# A minibinder on the strand edge and helical face of an M48 peptidase

The binder covers two neighboring surfaces of an M48 family peptidase from a Betaproteobacteria bacterium: the edge of a β-strand, and a largely hydrophobic face of helices and loops. Every structure and outcome here comes from computer modelling, not from measurement.

Target sequence: MADAGSRRATATTTPLRVGTQQQRLTLTHGRALDAIAALQHWLKAEGRRHLPDWLALVAADTGHRYTTVSVRLQRSRWGSCSSSGRISLNAKLLMLPPDAVRYVLVHELAHTVHMNHSRAFWSEVARHQPDWREQVRVVKARAPALPAWVHAHAKPPANLR

Starting binder, 84 residues: MYTIELELPKSDGKISDEEWDKLYQSLLEVFGGDEKEAEKIIKKFRKQMDKDGYPAAIYLLIANIVKKVIKLYIKKEEKNEKKR

The two are predicted to dock like this:
């Protein structure tokens, strides 16, 4: 006979889930109704699904090379690039206008050839994103208008009030 | 297990009048015929589309719907417990 422990694990710990496959929003009810955690999980999953491909398309267009890409949801940074070409992208990029996203991607790709924010670095950015000054302003204007939970780590304020 | 399903506008960022109507009707169904709630959500989504375009506006729409549905569910649970 199956043990009660197996039944208990599947019945009482099913999390709230958010899905957006096939042009449909689904919300699968669980006992734990932490909307913020479910949205953060969903946004990270969407970022991991779409941002690496987006980066690859921009990199092909600009001619830059990078070694790896990872996607996280973090408080402050939109992206980063290590000296070895490892690029990290913030899933909250998905909530910015497309040209602002492209600017962030170009910014990180430019770090593969210029690690510091020198004149040469900004010249590289400008070659591939001539309106970069405008996109900087767009990012700064839009960041405070996003929901607070997109800027938080794994333990944000967990209420719906 | 309870599942809410709602049809989203197409990913190309062009939203036809038919797609707007489908979204509105889906929101009415989800929110129990609450026209004011559906209208508020649509109005906010239109502003987001004008300001930020696709896909950013879709992700913000999804976040708004999810939070409102969960609030509605919690409110229903509280009423049911009081009536017992």
């Amino acid at each position: 006979m199956a043990d009660a422990g197996s039944r208990r694990a599947t019945a009482t710990t099913t999390p709230l889930r958010v899905g957006t496959q096939q042009q449909r929003l689904t919300l699968t009810h669980g006992r734990a109704l932490d909307a913020i955690a479910a949205l953060q999980h969903w946004l990270k999953a969407e970022g991991r699904r779409h941002l690496p491909d987006w980066l690859a398309l921009v990199a092909a267009d600009t001619g830059h090379r990078y070694t790896t890409v990872s996607v996280r949801l973090q408080r402050s940074r939109w992206g980063s690039c290590s000296s070895s070409g490892r690029i990290s992208l913030n899933a909250k990029l998905l909530m910015l206008p497309p040209d602002a996203v492209r600017y962030v991607l170009v910014h990180e790709l430019a770090h593969t050839v210029h690690m510091n924010h020198s004149r040469a670095f900004w010249s590289e950015v400008a070659r591939h994103q001539p309106d970069w000054r405008e996109q900087v302003r767009v990012v700064k204007a839009r960041a405070p208008a996003l929901p607070a939970w997109v800027h938080a780590h794994a333990k944000p304020p967990a209420n719906l009030r | 297990m309870y599942t809410i399903e709602l049809e989203l506008p197409k990913s190309d960022g062009k939203i036809s009048d038919e797609e707007w109507d489908k979204l509105y009707q889906s929101l009415l169904e989800v929110f129990g015929g609450d026209e004011k709630e559906a209208e508020k959500i649509i109005k906010k989504f239109r502003k987001q589309m004008d300001k930020d375009g696709y896909p950013a506006a879709i992700y913000l729409l999804i976040a708004n719907i999810v939070k409102k549905v969960i609030k509605l569910y919690i409110k229903k649970e509280e009423k049911n417990e009081k009536k017992r």

The binder's first strand pairs with target Q23 through H29. Its third helix lies across target L39, W42, M95 and W149, and its second helix reaches target R142. Each trial mutates the current lead, at first the starting binder, and is compared with it.

## The paired strand and the helices beside it

Would E5→D + K67→N strengthen how the binder grips the target? No, predicted binding stays roughly where it was. On the strand, the shorter aspartate keeps the salt bridge to target R24 but gives up packing on T26. Neither lysine nor asparagine at helix position 67 finds a steady partner.

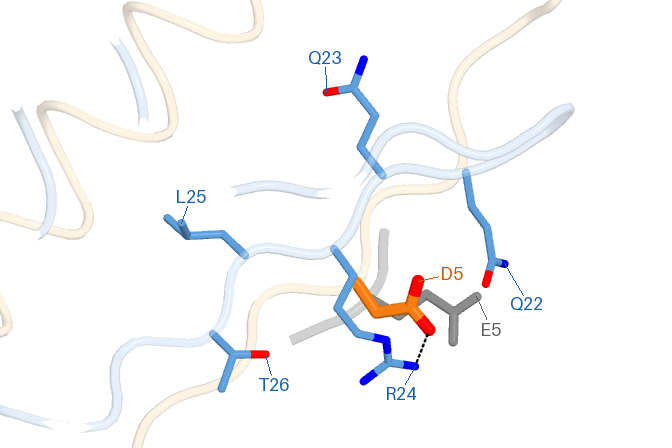
E5→D beside target R24 and T26, with the old side chain gray, the new one orange and target residues blue. These views use one predicted model apiece and draw its polar contacts as dashes; the text goes by what most predictions agree on, which may be fewer bonds.

How does K51→Y + I62→M + I65→F change affinity? The model lowers it sharply and finds no reliable pose. In the current lead, binder K51 lies near the like-charged target R142, I62 touches target T20 and W42, and I65 touches target L25. Reshaping both isoleucines may crowd this hydrophobic seam, though no single mutation can be blamed.

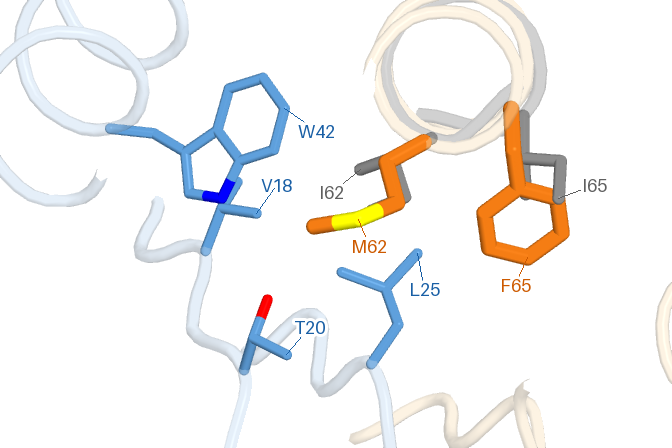
I62→M and I65→F near target V18, T20, L25 and W42.

Can you tell me whether L6→N + I62→E improves affinity? No, predicted affinity drops steeply, and the binder has no convincing placement. Binder L6 pairs its backbone with target L25, and I62 rests against target W42. Both hydrophobic side chains turn polar, and burying a charge beside the tryptophan would plausibly be costly.

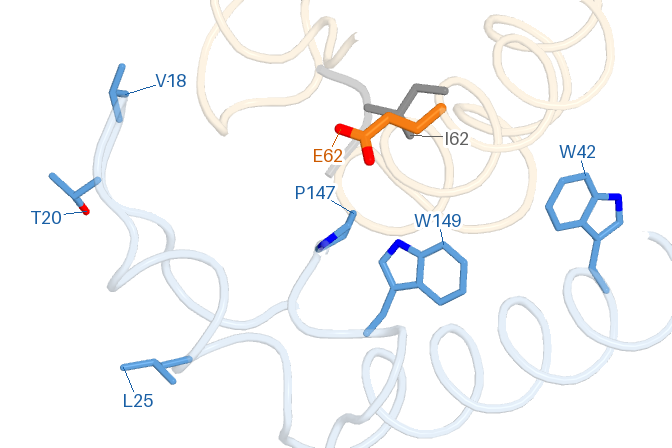
I62→E among target T20, L25 and W42.

With D52→E + Y59→M, is binding tightened or loosened? Loosened, by the look of the model, which leaves the pose uncertain. Binder D52 forms a salt bridge with target R142, while Y59 packs against target W42, L94 and M95 and hydrogen-bonds to E46. Methionine cannot replace that hydroxyl, but this pair does not reveal which change matters.

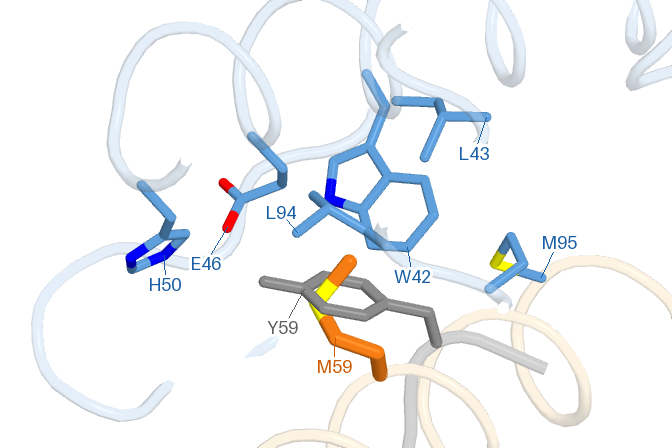
Y59→M facing target W42, E46, L94 and M95.

Should M1→K + I74→M go into affinity maturation? It is optional; predicted binding seems unaffected. The terminal lysine trades packing on target T28 for a glancing touch on H29, and methionine in the third helix loses the contact with target L33. These peripheral contacts appear to contribute little.

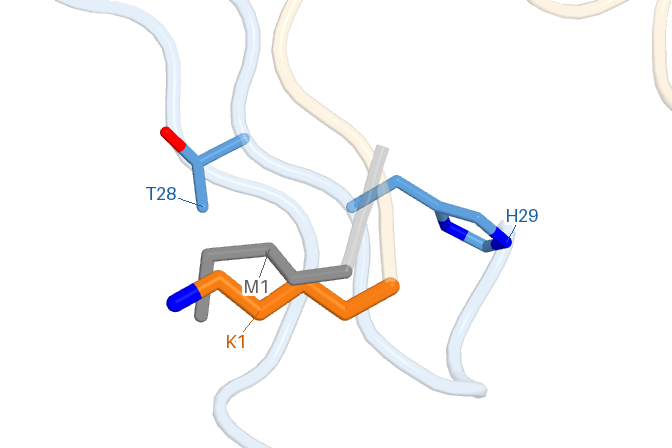
M1→K beside target T28 and H29.

Would P55→F + A56→S + A63→V strengthen the grip? No, the modelled grip is far weaker, with no dependable pose. In the current lead's third helix, P55 grazes target L94 and P98, A56 sits against target M95 and L96, and A63 meets target W149. Small residues let a helix approach closely, so added bulk may hold it away.

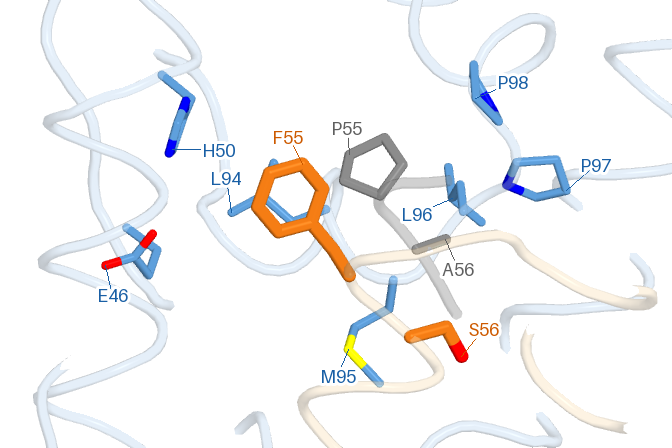
P55→F and A56→S near target L94, M95, L96 and P98.

## The strand register and the hydrophobic face

How does E5→T + K67→D change affinity? It probably raises it, according to the model, and this design becomes the current lead. Threonine, a good strand former, packs on target R24 instead of forming a salt bridge. As the pose shifts, binder E7 takes over that bridge and T3 hydrogen-bonds to target T28. Binder D67 touches target P147, where lysine had no stable contact. Either mutation could drive the rearrangement.

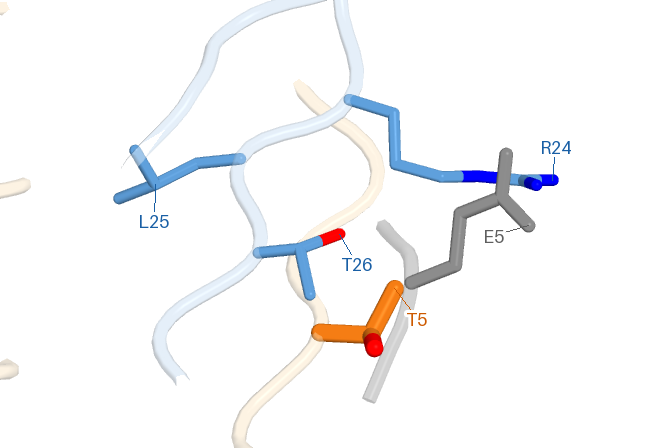
E5→T across from target R24, L25 and T26.

Could you say whether I4→V + A56→S improves affinity? No, computed affinity is steady. Valine keeps the backbone pairing with target L27 but loses the packing there. Serine exchanges packing on target M95 for hydrogen bonds to R142 and the backbone of M95 and L96. Since serine fits here, the earlier failure with A56→S more likely involves its companions.

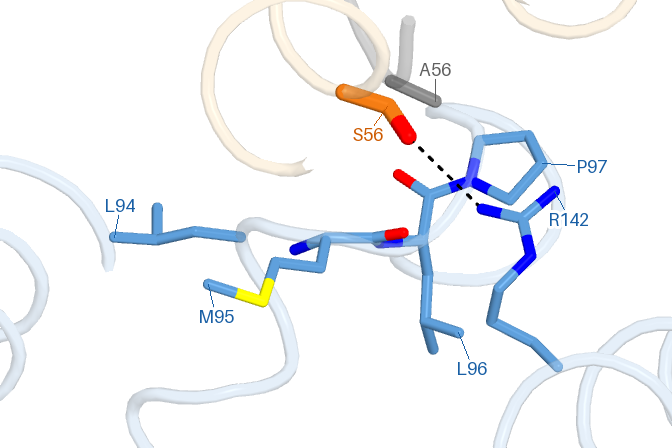
A56→S next to target M95, L96 and R142.

With Y59→M + V66→M, is binding tightened or loosened? Greatly tightened in the prediction, and both methionines join the current lead. Binder M59 loses the hydrogen bond to target E46 but still packs on W42, L94 and M95. Binder M66 keeps valine's contacts with target L39 and W149 and also reaches L25 and L27, while binder I70 gains L39 and W149.

A long, flexible side chain at 66 plausibly fills the space between the target's strand and helical face. Y59→M was part of a losing pair earlier, so its value may depend on its surroundings.

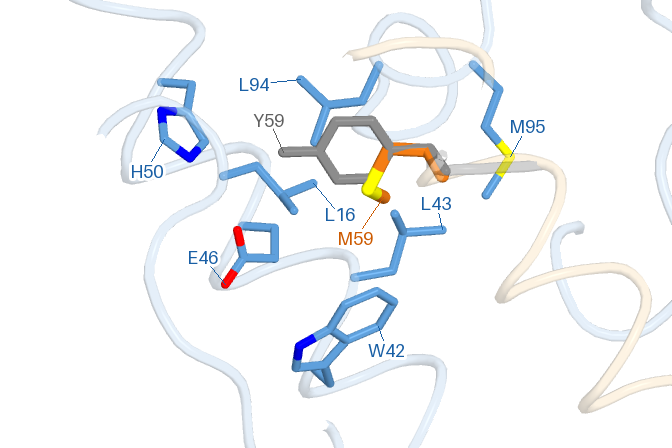
Y59→M among target W42, E46, L94 and M95.

Should K10→E + P55→L + A63→G go into affinity maturation? They are optional, with little change in computed binding. Binder E10, in a loop where lysine only brushed the target, hydrogen-bonds to the backbone of target Q21 and Q22. Binder L55 reaches target H50. Glycine keeps the backbone hydrogen bond to target W149 but loses alanine's packing on M95, P147 and W149. Gains and losses may cancel, and none of these is kept.

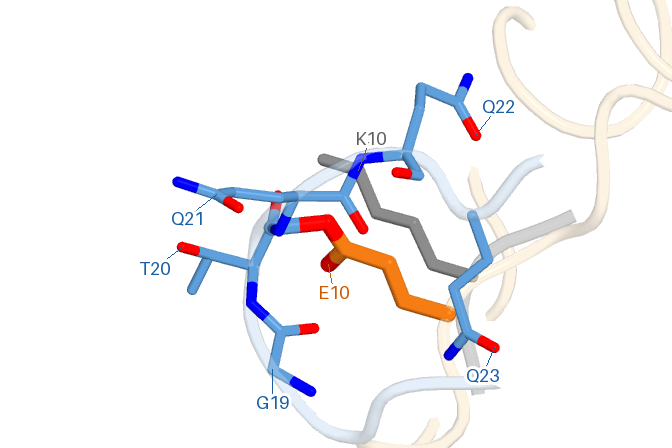
K10→E along the target loop from G19 to Q22.

Would E7→G + L8→Y strengthen the grip? No, the model leaves it about the same. Glycine gives up the salt bridge to target R24. Tyrosine keeps leucine's backbone pairing with target Q23 and packs on Q23 and R24. The bridge therefore looks dispensable, at least with tyrosine next door.

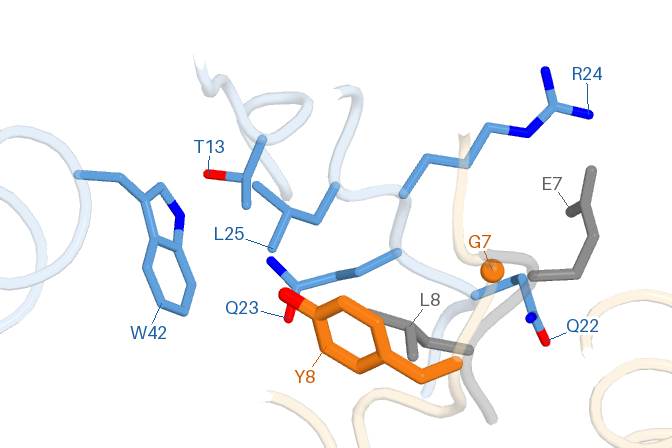
E7→G and L8→Y opposite target Q22, Q23 and R24.

How does T5→Y + L8→I + M66→V change affinity? It is predicted to fall a long way. On the strand, tyrosine packs on target T26 rather than R24, and isoleucine stays paired with target Q23. Valine at 66 still touches target L25, L27 and L39 but loses W149. The pose shifts, and binder A63 leaves target M95 and P147. This fits a need for length at 66, though the strand mutations may share the blame.

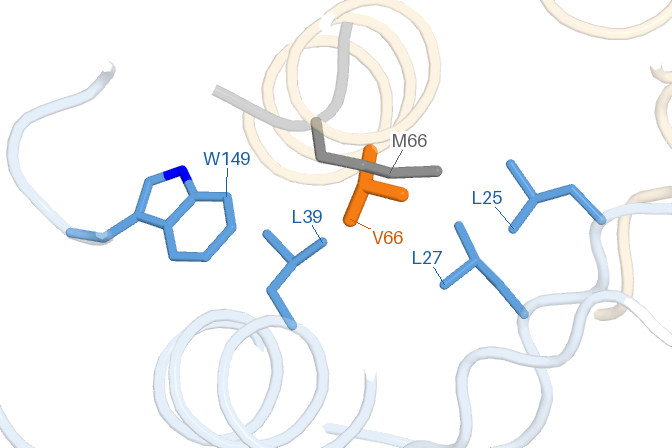
M66→V amid target L25, L27, L39 and W149.

## Close packing and the rim of the site

Can you tell me whether L6→A + A63→G improves affinity? No, modelled affinity drops. Both positions keep their backbone hydrogen bonds, but alanine at 6 stops packing on target L25, and glycine at 63 stops packing on target M95, P147 and W149. A63→G was tolerated in other company, which casts suspicion on the lost leucine without proving it responsible.

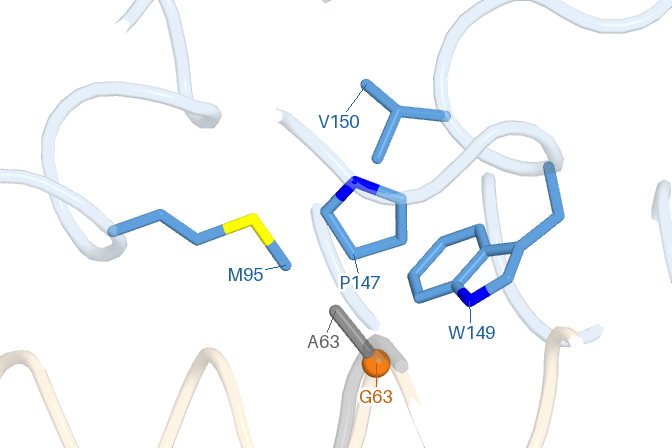
A63→G facing target M95, P147 and W149.

With A63→P + D67→E, is binding tightened or loosened? Much loosened, the model suggests, and the binder adopts a different pose. Proline touches target M95 but loses P147 and W149, including the backbone hydrogen bond. The longer glutamate loses aspartate's contact with target P147. A proline in mid-helix may well distort the surface that lies against the target.

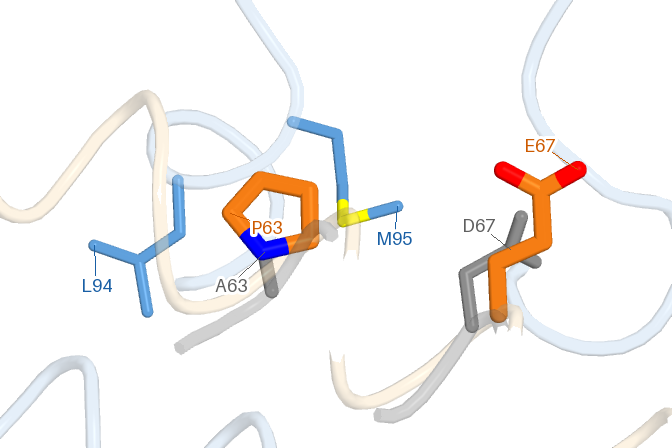
A63→P and D67→E with target L94 and M95, the old binder overlaid on the new pose.

Should L8→A + M59→A go into affinity maturation? No; the pair seems to undermine predicted binding severely, leaving no trustworthy pose. Binder L8 packs on target Q22 at the end of the paired strand, and M59 covers target W42, L94 and M95. Alanine probably leaves hollows at these sites, but their separate costs are unknown.

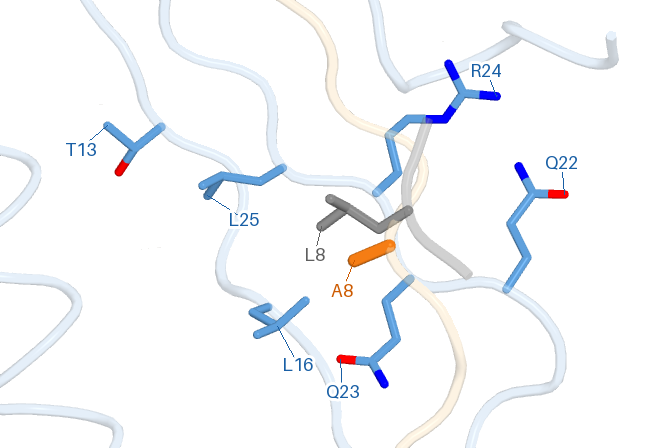
L8→A beside target Q22, Q23, R24 and L25.

Would I4→V + D52→E + Y73→I strengthen the grip? Yes, computed binding is stronger, and all three enter the current lead. Valine preserves the pairing with target L27, and glutamate preserves both the packing on target P97 and the salt bridge to R142. Isoleucine, far along the third helix, keeps tyrosine's contact with target H29 and adds A32. Binder K51 also no longer sits near the like-charged R142. A snugger fit at 73 or less repulsion could explain the gain, but neither is isolated.

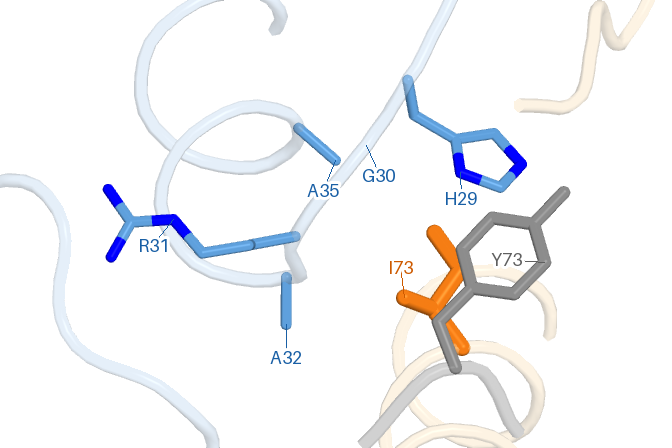
Y73→I near target H29 and A32.

How does E7→D + D67→I change affinity? The model lowers it drastically and cannot settle on a pose. In the current lead, binder E7 bridges to target R24 and D67 rests on target P147. Losing that bridge was tolerated earlier, so the branched, hydrophobic isoleucine is a suspect, though the contacts do not settle it.

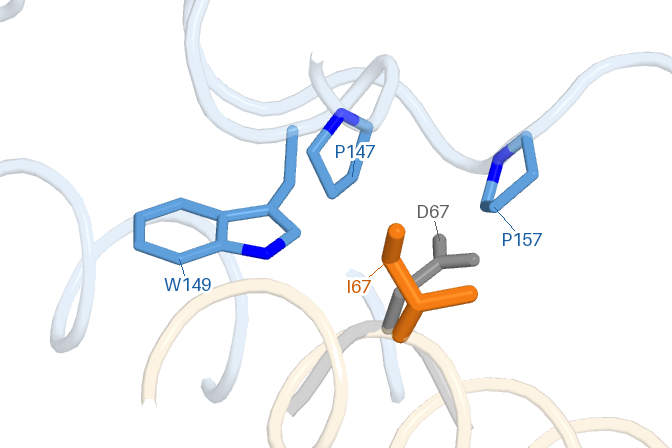
D67→I near target P147 and W149, the variant overlaid on the earlier design's pose.

## The whole interface

The best design carries I4→V + E5→T + D52→E + Y59→M + V66→M + K67→D + Y73→I. It has a confidently modelled interface and is predicted to bind far better than the starting binder.

Final binder: MYTVTLELPKSDGKISDEEWDKLYQSLLEVFGGDEKEAEKIIKKFRKQMDKEGYPAAIMLLIANIMDKVIKLIIKKEEKNEKKR

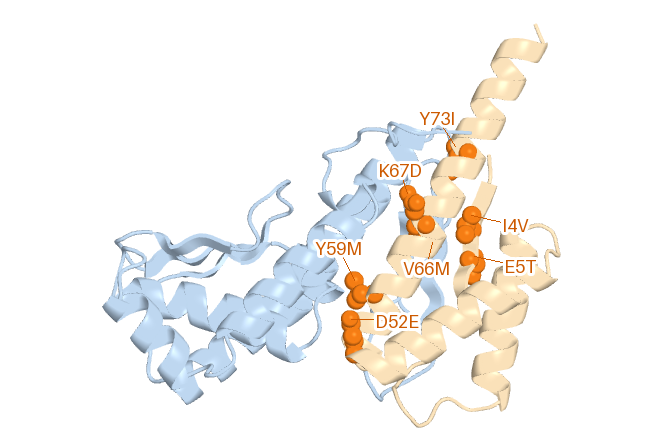
The final complex, with the target pale blue, the binder pale orange and side chains that differ from the start as orange spheres.

The predictions favor a binder whose positions 2, 4, 6 and 8 pair through their backbones with target H29, L27, L25 and Q23. They favor a β-branched residue at 4, threonine at 5, leucine at 6 and a sizeable side chain at 8.

On the third helix, they favor methionine at 59 against target W42, L94 and M95, and methionine at 66 between target L25, L39 and W149. Isoleucine suits 62, 70 and 73, alanine suits the close approach at 63, and aspartate suits 67 beside target P147. An acidic residue at 52, on the second helix, complements target R142.

Most mutations were tested in combination, so the cautions are inferences. The predictions argue against charge at 62, bulk or proline at 63, larger replacements for aspartate at 67, and trimming the hydrophobic side chains at 6, 59 and 66.